The target is a Fur family transcriptional regulator from Cytophagales. Its binding site combines the N-terminal segment with nearby helices and loops, offering both nonpolar and charged side chains.

Target sequence: MLVYSELRQMLKDHGLRVTDCRLDVLSIFKASKHALTSRHLEDELTGYDRVTLFRTLNSFIENGVVHKIPDDSGIARYGICDEQCAPKDHHHDHVHFKCTDCGHVDCLPNYSVPHMDIPGYLIHETKMIMNGLCKSCYSK

The starting design is a helical minibinder of 80 residues: SEESEEEIERRQEEELRRIEREIYRELSREPGFDPRRFEAMFRILGRRLLGRMEKEGRVDFRELGRELLRELRRELFRRR

Predicted structure:
């Protein structure tokens, strides 16, 4: 069960002023099992227009509250950061998994993206997404 | 006895937690109940309804609980 003061503190810890929209969006992310789309937020939070929700998402990305998940479908997905992703620390990248049957995207925080040193390249980040069947779809 | 703003807020949170438990107990029996979605929607709708009552100058937690139950039942079992 999430306490309202906890959500406010999380916003403050990430340098964000508390607003109703930010609290509502954060509530949806904290309760979600899967990565979310902007459409999902629009469907759950009908009291805010699309521009307001988009700006809230961007502020969450910029301040490390959520991260954008790589996906080749053309639909952006977002997940909450379990380990407080900060722009200055690139060693906390996580593996993501897309189920090709149900379409859900999960963050797998217990698995690390392999580190690589490539001579002559400065790597700012590495993103990894796997495609396959999730536990639920595989066991059918 | 006169209450500070902090004491009023704490009492309201205690009342909201009590209402949450009561509504959870009732709605969790219904098919299709999603406890994660319940948690999110309770906080969103609870904050909105409490804020409306505060603007009207009177907070009635029994009425809040009845309205929250009605709205949560509609939102949680609504087809998407």

Nothing here is measured: every structure and outcome is computed. Each variant is built from and compared with the baseline, the best design so far, and its swaps carry forward only if it ranks better. All swaps are in the binder.

What does F42R do in binder helix 2, where F42 only grazes target Y4?

Prediction: The variant ranks worse. It cannot be placed reliably on the target, so contacts offer no explanation.

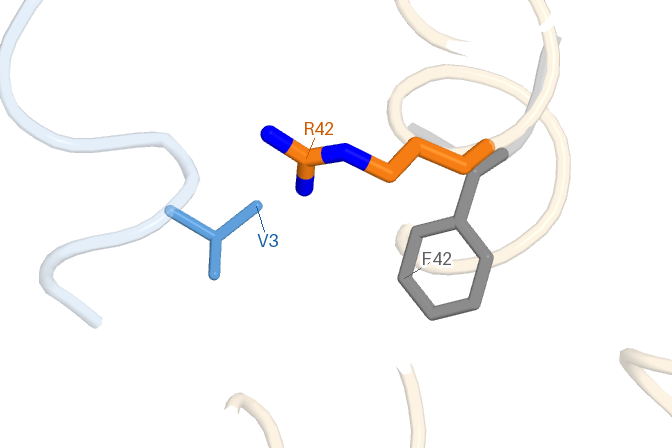
F42R near target V3, with the old side chain gray, the new one orange and the target blue. Only one of the repeated predictions is pictured each time, with dashes for its possible hydrogen bonds; the text follows the consensus of the predictions, so the two can differ.

How does R17L/E20H/R43L fare? In helix 1, R17 brushes target V3 and E20 has no lasting contact. In helix 2, R43 rests against target L2 and Y4, its backbone hydrogen-bonding to Y4.

Prediction: It outperforms the start in silico and becomes the baseline. L43 keeps the backbone bond and lies against target Y4 and S27, while L17 and H20 make no lasting contact. Leucine may suit the aromatic neighbor better, but no swap can be credited alone.

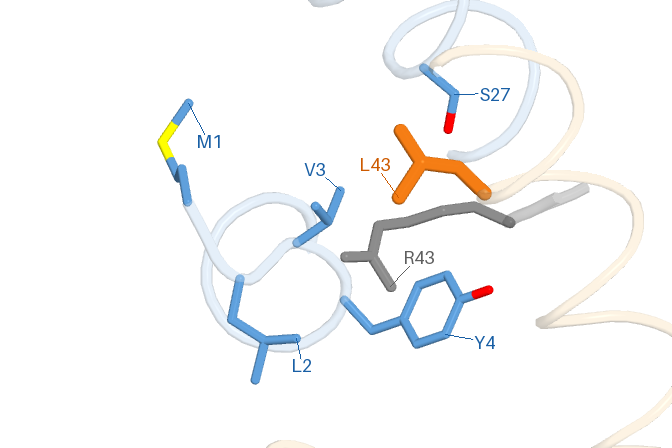
R43L with target M1, L2, V3, Y4 and S27.

What follows from R47V in helix 2? R47 forms salt bridges with target D20 and D24, touches Y4 and L23, and hydrogen-bonds to Y4 and the D20 backbone.

Prediction: This ranks far worse, with no dependable pose. A short, uncharged valine probably leaves the two aspartates without their shared partner.

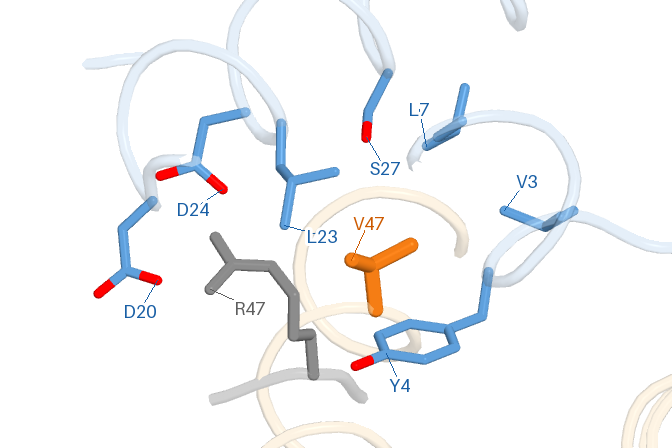
R47V among target Y4, L7, D20, L23, D24 and S27.

What about E13T/L17I/R48F? E13 in helix 1 hydrogen-bonds to the side chain and backbone of target S5, L17 has no stable partner, and R48 in helix 2 pairs with target D24.

Prediction: The variant underperforms in silico. T13 touches target L2, while I17 and F48 hold no steady contact. Losing the S5 bonds or the salt bridge could be responsible.

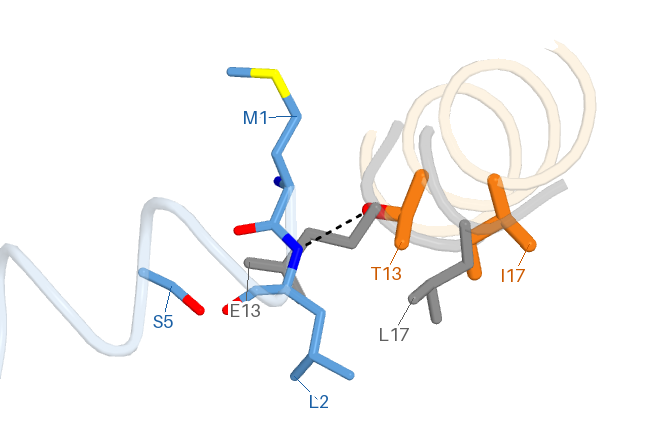
E13T and L17I with target M1, L2 and S5.

How does E13F/R37I/R47I compare? E13 bonds to target S5, R37 in helix 2 forms a salt bridge with target E44, and R47 spans target D20 and D24.

Prediction: The combination is predicted to be very harmful, and its placement is uncertain. Nonpolar side chains cannot replace these polar links. Given the R47V result, the swap at 47 might be enough to explain the drop.

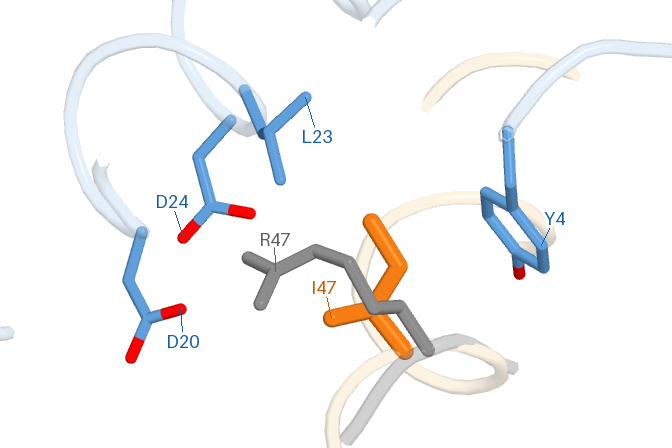
R47I laid onto the baseline pose, with target Y4, D20, L23 and D24.

What happens with E13Y alone, which puts an aromatic ring where glutamate bonds to target S5?

Prediction: It ranks worse. Y13 finds no lasting contact, suggesting that tyrosine, despite its hydroxyl, has the wrong shape to take over those hydrogen bonds.

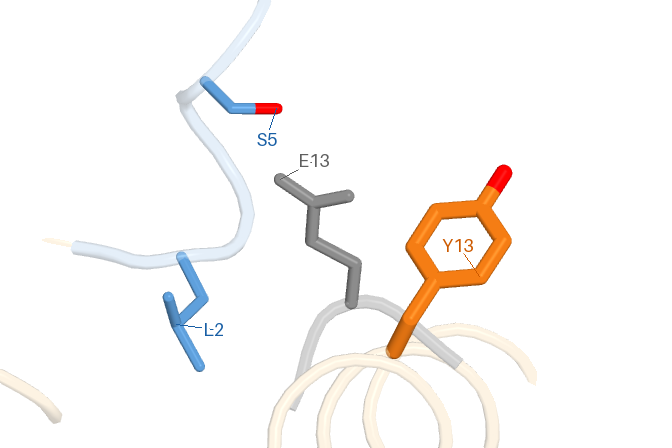
E13Y beside target L2 and S5.

What is the effect of L16V in helix 1, where leucine leans on target Y4?

Prediction: The swap is predicted to be harmful. V16 touches target M1 instead. Binder A40 moves from target I28 to S27, binder L43 loses S27, and the backbone of binder R47 loses its bond to Y4. Leucine's extra length may help seat the wider interface.

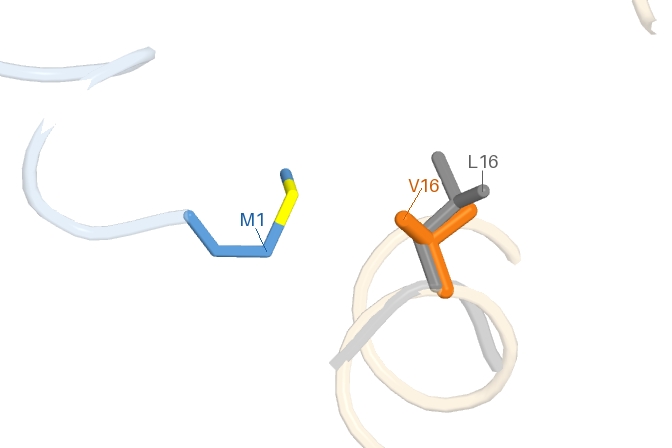
L16V near target M1, with the old binder laid onto the new pose.

Where does L17F/E39K/R48M rank? L17 has no regular contact, E39 in helix 2 skims target A31, and R48 pairs with target D24.

Prediction: It ranks far worse. No reliable pose emerges, so the added bulk, the charge reversal and the removal of a salt bridge cannot be told apart as causes.

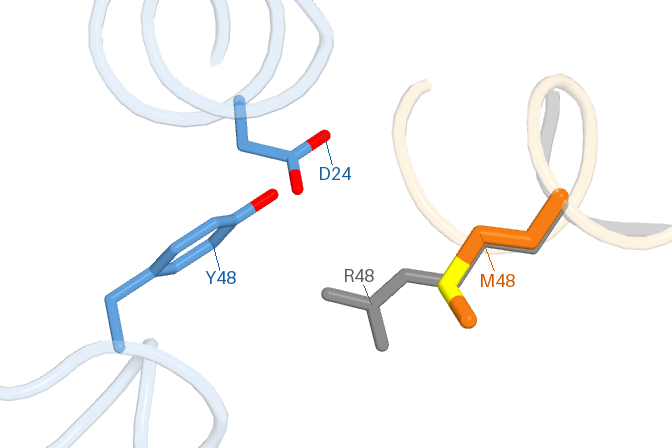
R48M laid onto the baseline pose, with target D24 and Y48.

What if R37F replaces the arginine that pairs with target E44?

Prediction: This variant underperforms in silico. F37 still lies against E44 but forms no salt bridge, which suggests that the charge matters more than simple contact.

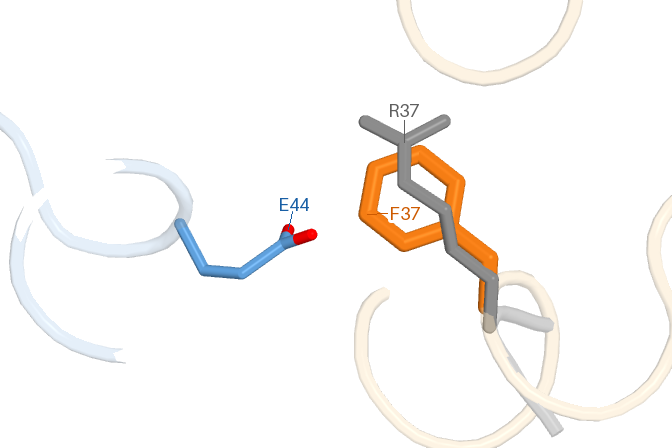
R37F next to target E44.

How does R36L fare in helix 2, where arginine lies along target loop residues S32 and K33?

Prediction: Leucine ranks worse. It makes only glancing contact with target A31 and K33, and may be too short or too nonpolar for this polar loop.

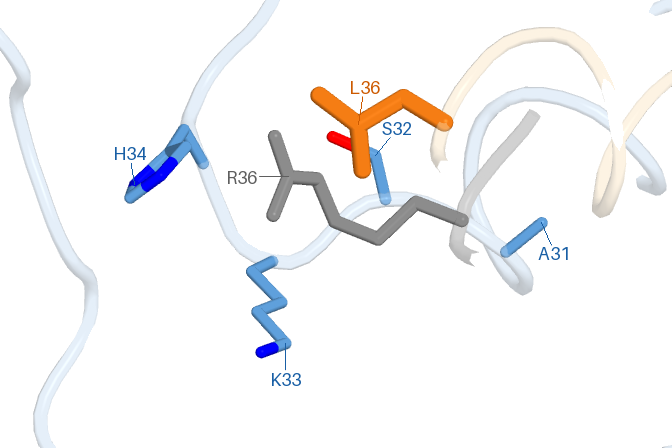
R36L with target A31, S32, K33 and H34.

What comes of E39D, which shortens the acidic side chain that skims target A31?

Prediction: The swap is predicted to be harmless, ranking about level, and the baseline stays. D39 touches target M1, apparently trading one minor contact for another.

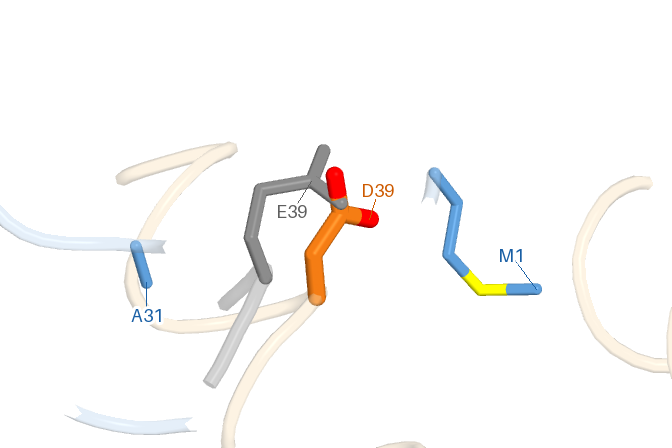
E39D with target M1 and A31.

What does L16I/E39N/I44L do? L16 leans on target Y4, E39 skims target A31, and I44 in helix 2 sits against target D24, S27 and I28.

Prediction: It underperforms by a wide margin in silico and has no trustworthy pose. Leucine and isoleucine differ in branching, so shape may matter at 16 or 44, although E39N could also contribute.

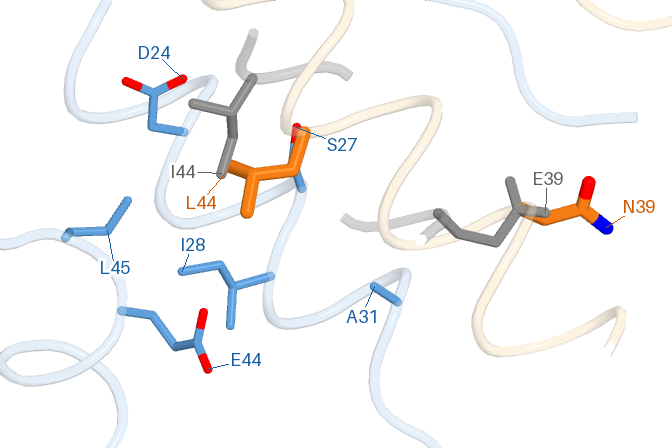
I44L and E39N with target D24, S27, I28, A31, E44 and L45.

How does S1P/E13D/R78G compare? S1 and R78 lie in binder loops without lasting target contact, while E13 bonds to target S5.

Prediction: It ranks better, and all three swaps enter the baseline. D13 keeps the S5 bonds and adds contact with target V3, while P1 and G78 remain unengaged. Binder L17 now meets V3 too, and binder I44 reaches target L45. The shorter acid may draw helix 1 closer, though its effect is not isolated.

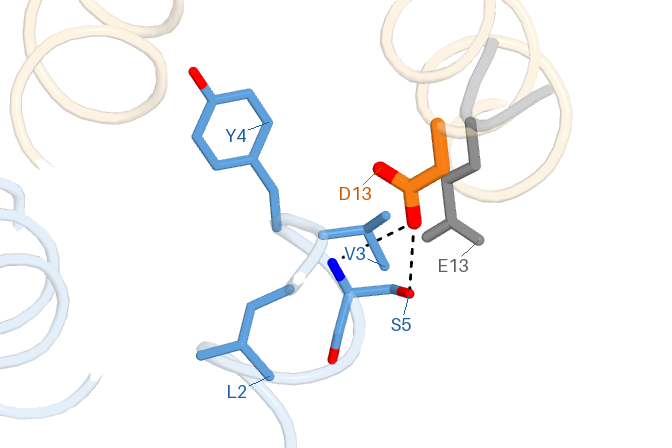
E13D with target L2, V3, Y4 and S5.

What does F42R do on this baseline, where F42 rests against target M1?

Prediction: Here it is predicted to be helpful, and it is carried forward. R42 keeps the M1 contact, hydrogen-bonds to the backbone of target L2, and bonds through its own backbone to target Y4. Binder H20 shifts from M1 to Y4, binder R21 and Y24 gain M1, and binder I44 loses target L45. The same swap ranks worse on the starting design, so the intervening swaps probably position the target's N-terminus where arginine can use it.

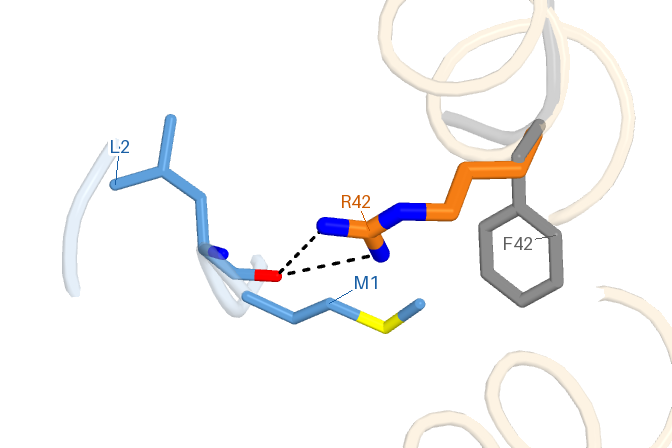
F42R beside target M1 and L2.

What about L16Q/F38Q/E39G? L16 contacts target Y4, F38 in helix 2 brushes target M1, and E39 now rests on target A31.

Prediction: The variant ranks far worse and lacks a reliable pose. Glutamines may weaken nonpolar packing and glycine may loosen the helix, but their shares are unknown.

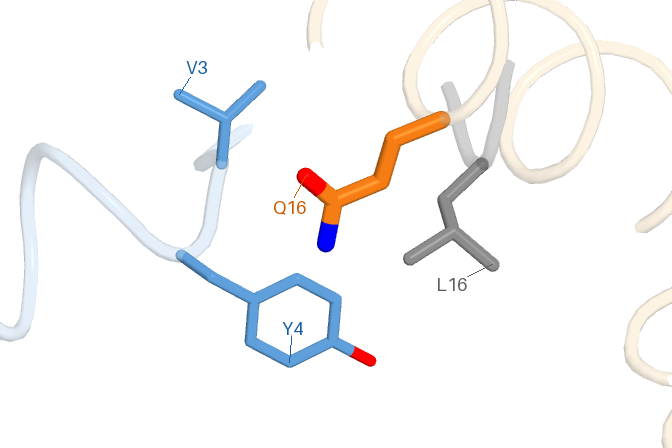
L16Q laid onto the baseline pose, with target V3 and Y4.

What follows from R42P, given that R42 engages target M1, L2 and Y4?

Prediction: Proline is predicted to be very harmful, leaving the pose unresolved. It cannot donate arginine's hydrogen bond and likely distorts helix 2.

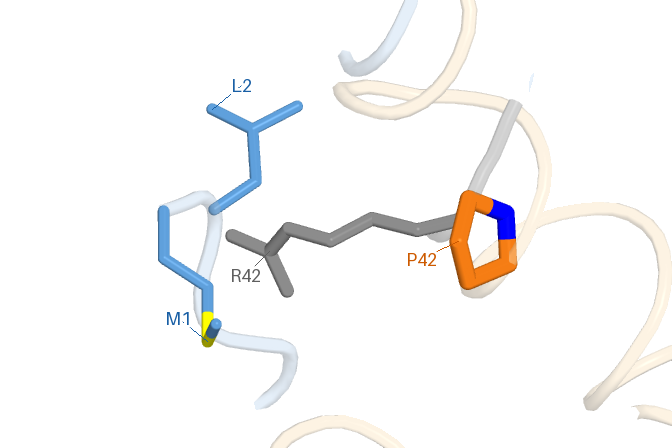
R42P near target M1 and L2.

How does R47K fare, where arginine pairs with target D20 and D24 and touches Y4 and L23?

Prediction: It ranks about the same, so the baseline keeps R47. K47 retains those salt bridges and contacts but loses the bond to the D20 backbone. Binder E39 gains a bond to the backbone of target L2, while binder R48 loses its bridge to D24. Set beside R47V, this suggests that a long, positive side chain is what counts.

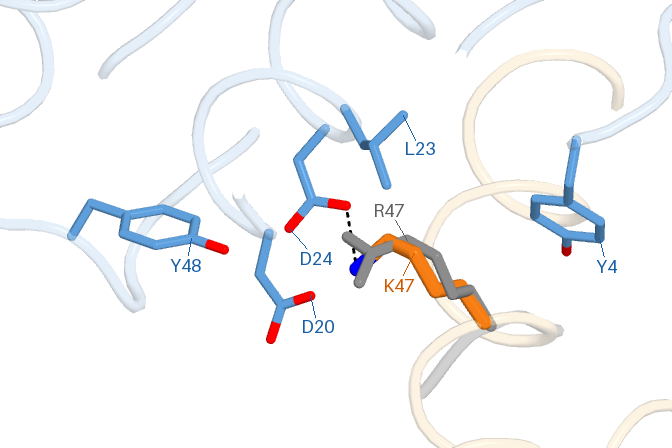
R47K with target Y4, D20, L23, D24 and Y48.

The best design overall carries S1P/E13D/R17L/E20H/F42R/R43L/R78G. It ranks far better than the start, and its interface is predicted with confidence.

Final sequence: PEESEEEIERRQDEELLRIHREIYRELSREPGFDPRRFEAMRLILGRRLLGRMEKEGRVDFRELGRELLRELRRELFGRR

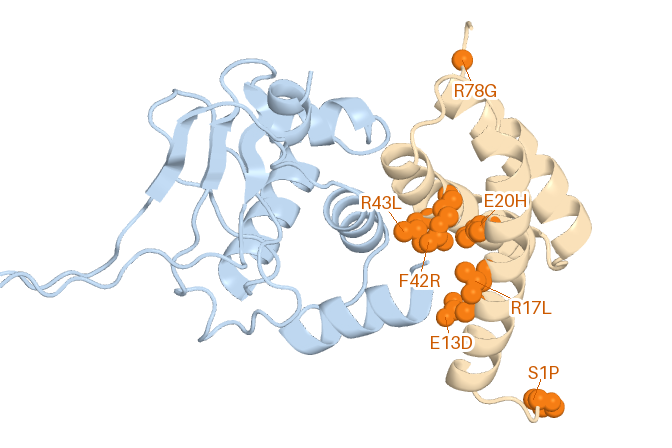
The final complex, with the target pale blue, the binder pale orange and side chains that differ from the start as orange spheres.

The predictions favor a binder that meets the target's acidic residues with positive charge: arginine or lysine at binder position 47 for target D20 and D24, and arginine at 37 for target E44. Binder R48 also pairs with D24, though its own value is less certain. Arginine is preferred to leucine at 36, beside target K33.

They also favor nonpolar packing, with binder L16 and L43 around target Y4, and binder A40 and I44 against target I28. Along the target's N-terminal segment, the preferred partners are an acid at 13 to bond with S5 (aspartate in the best design) and arginine at 42 to reach the L2 backbone, the latter helping only in a suitable background.

The swaps to avoid, by these predictions, are nonpolar replacements at 37 or 47, tyrosine at 13, valine at 16 and proline at 42. Even conservative swaps at the packing positions deserve caution.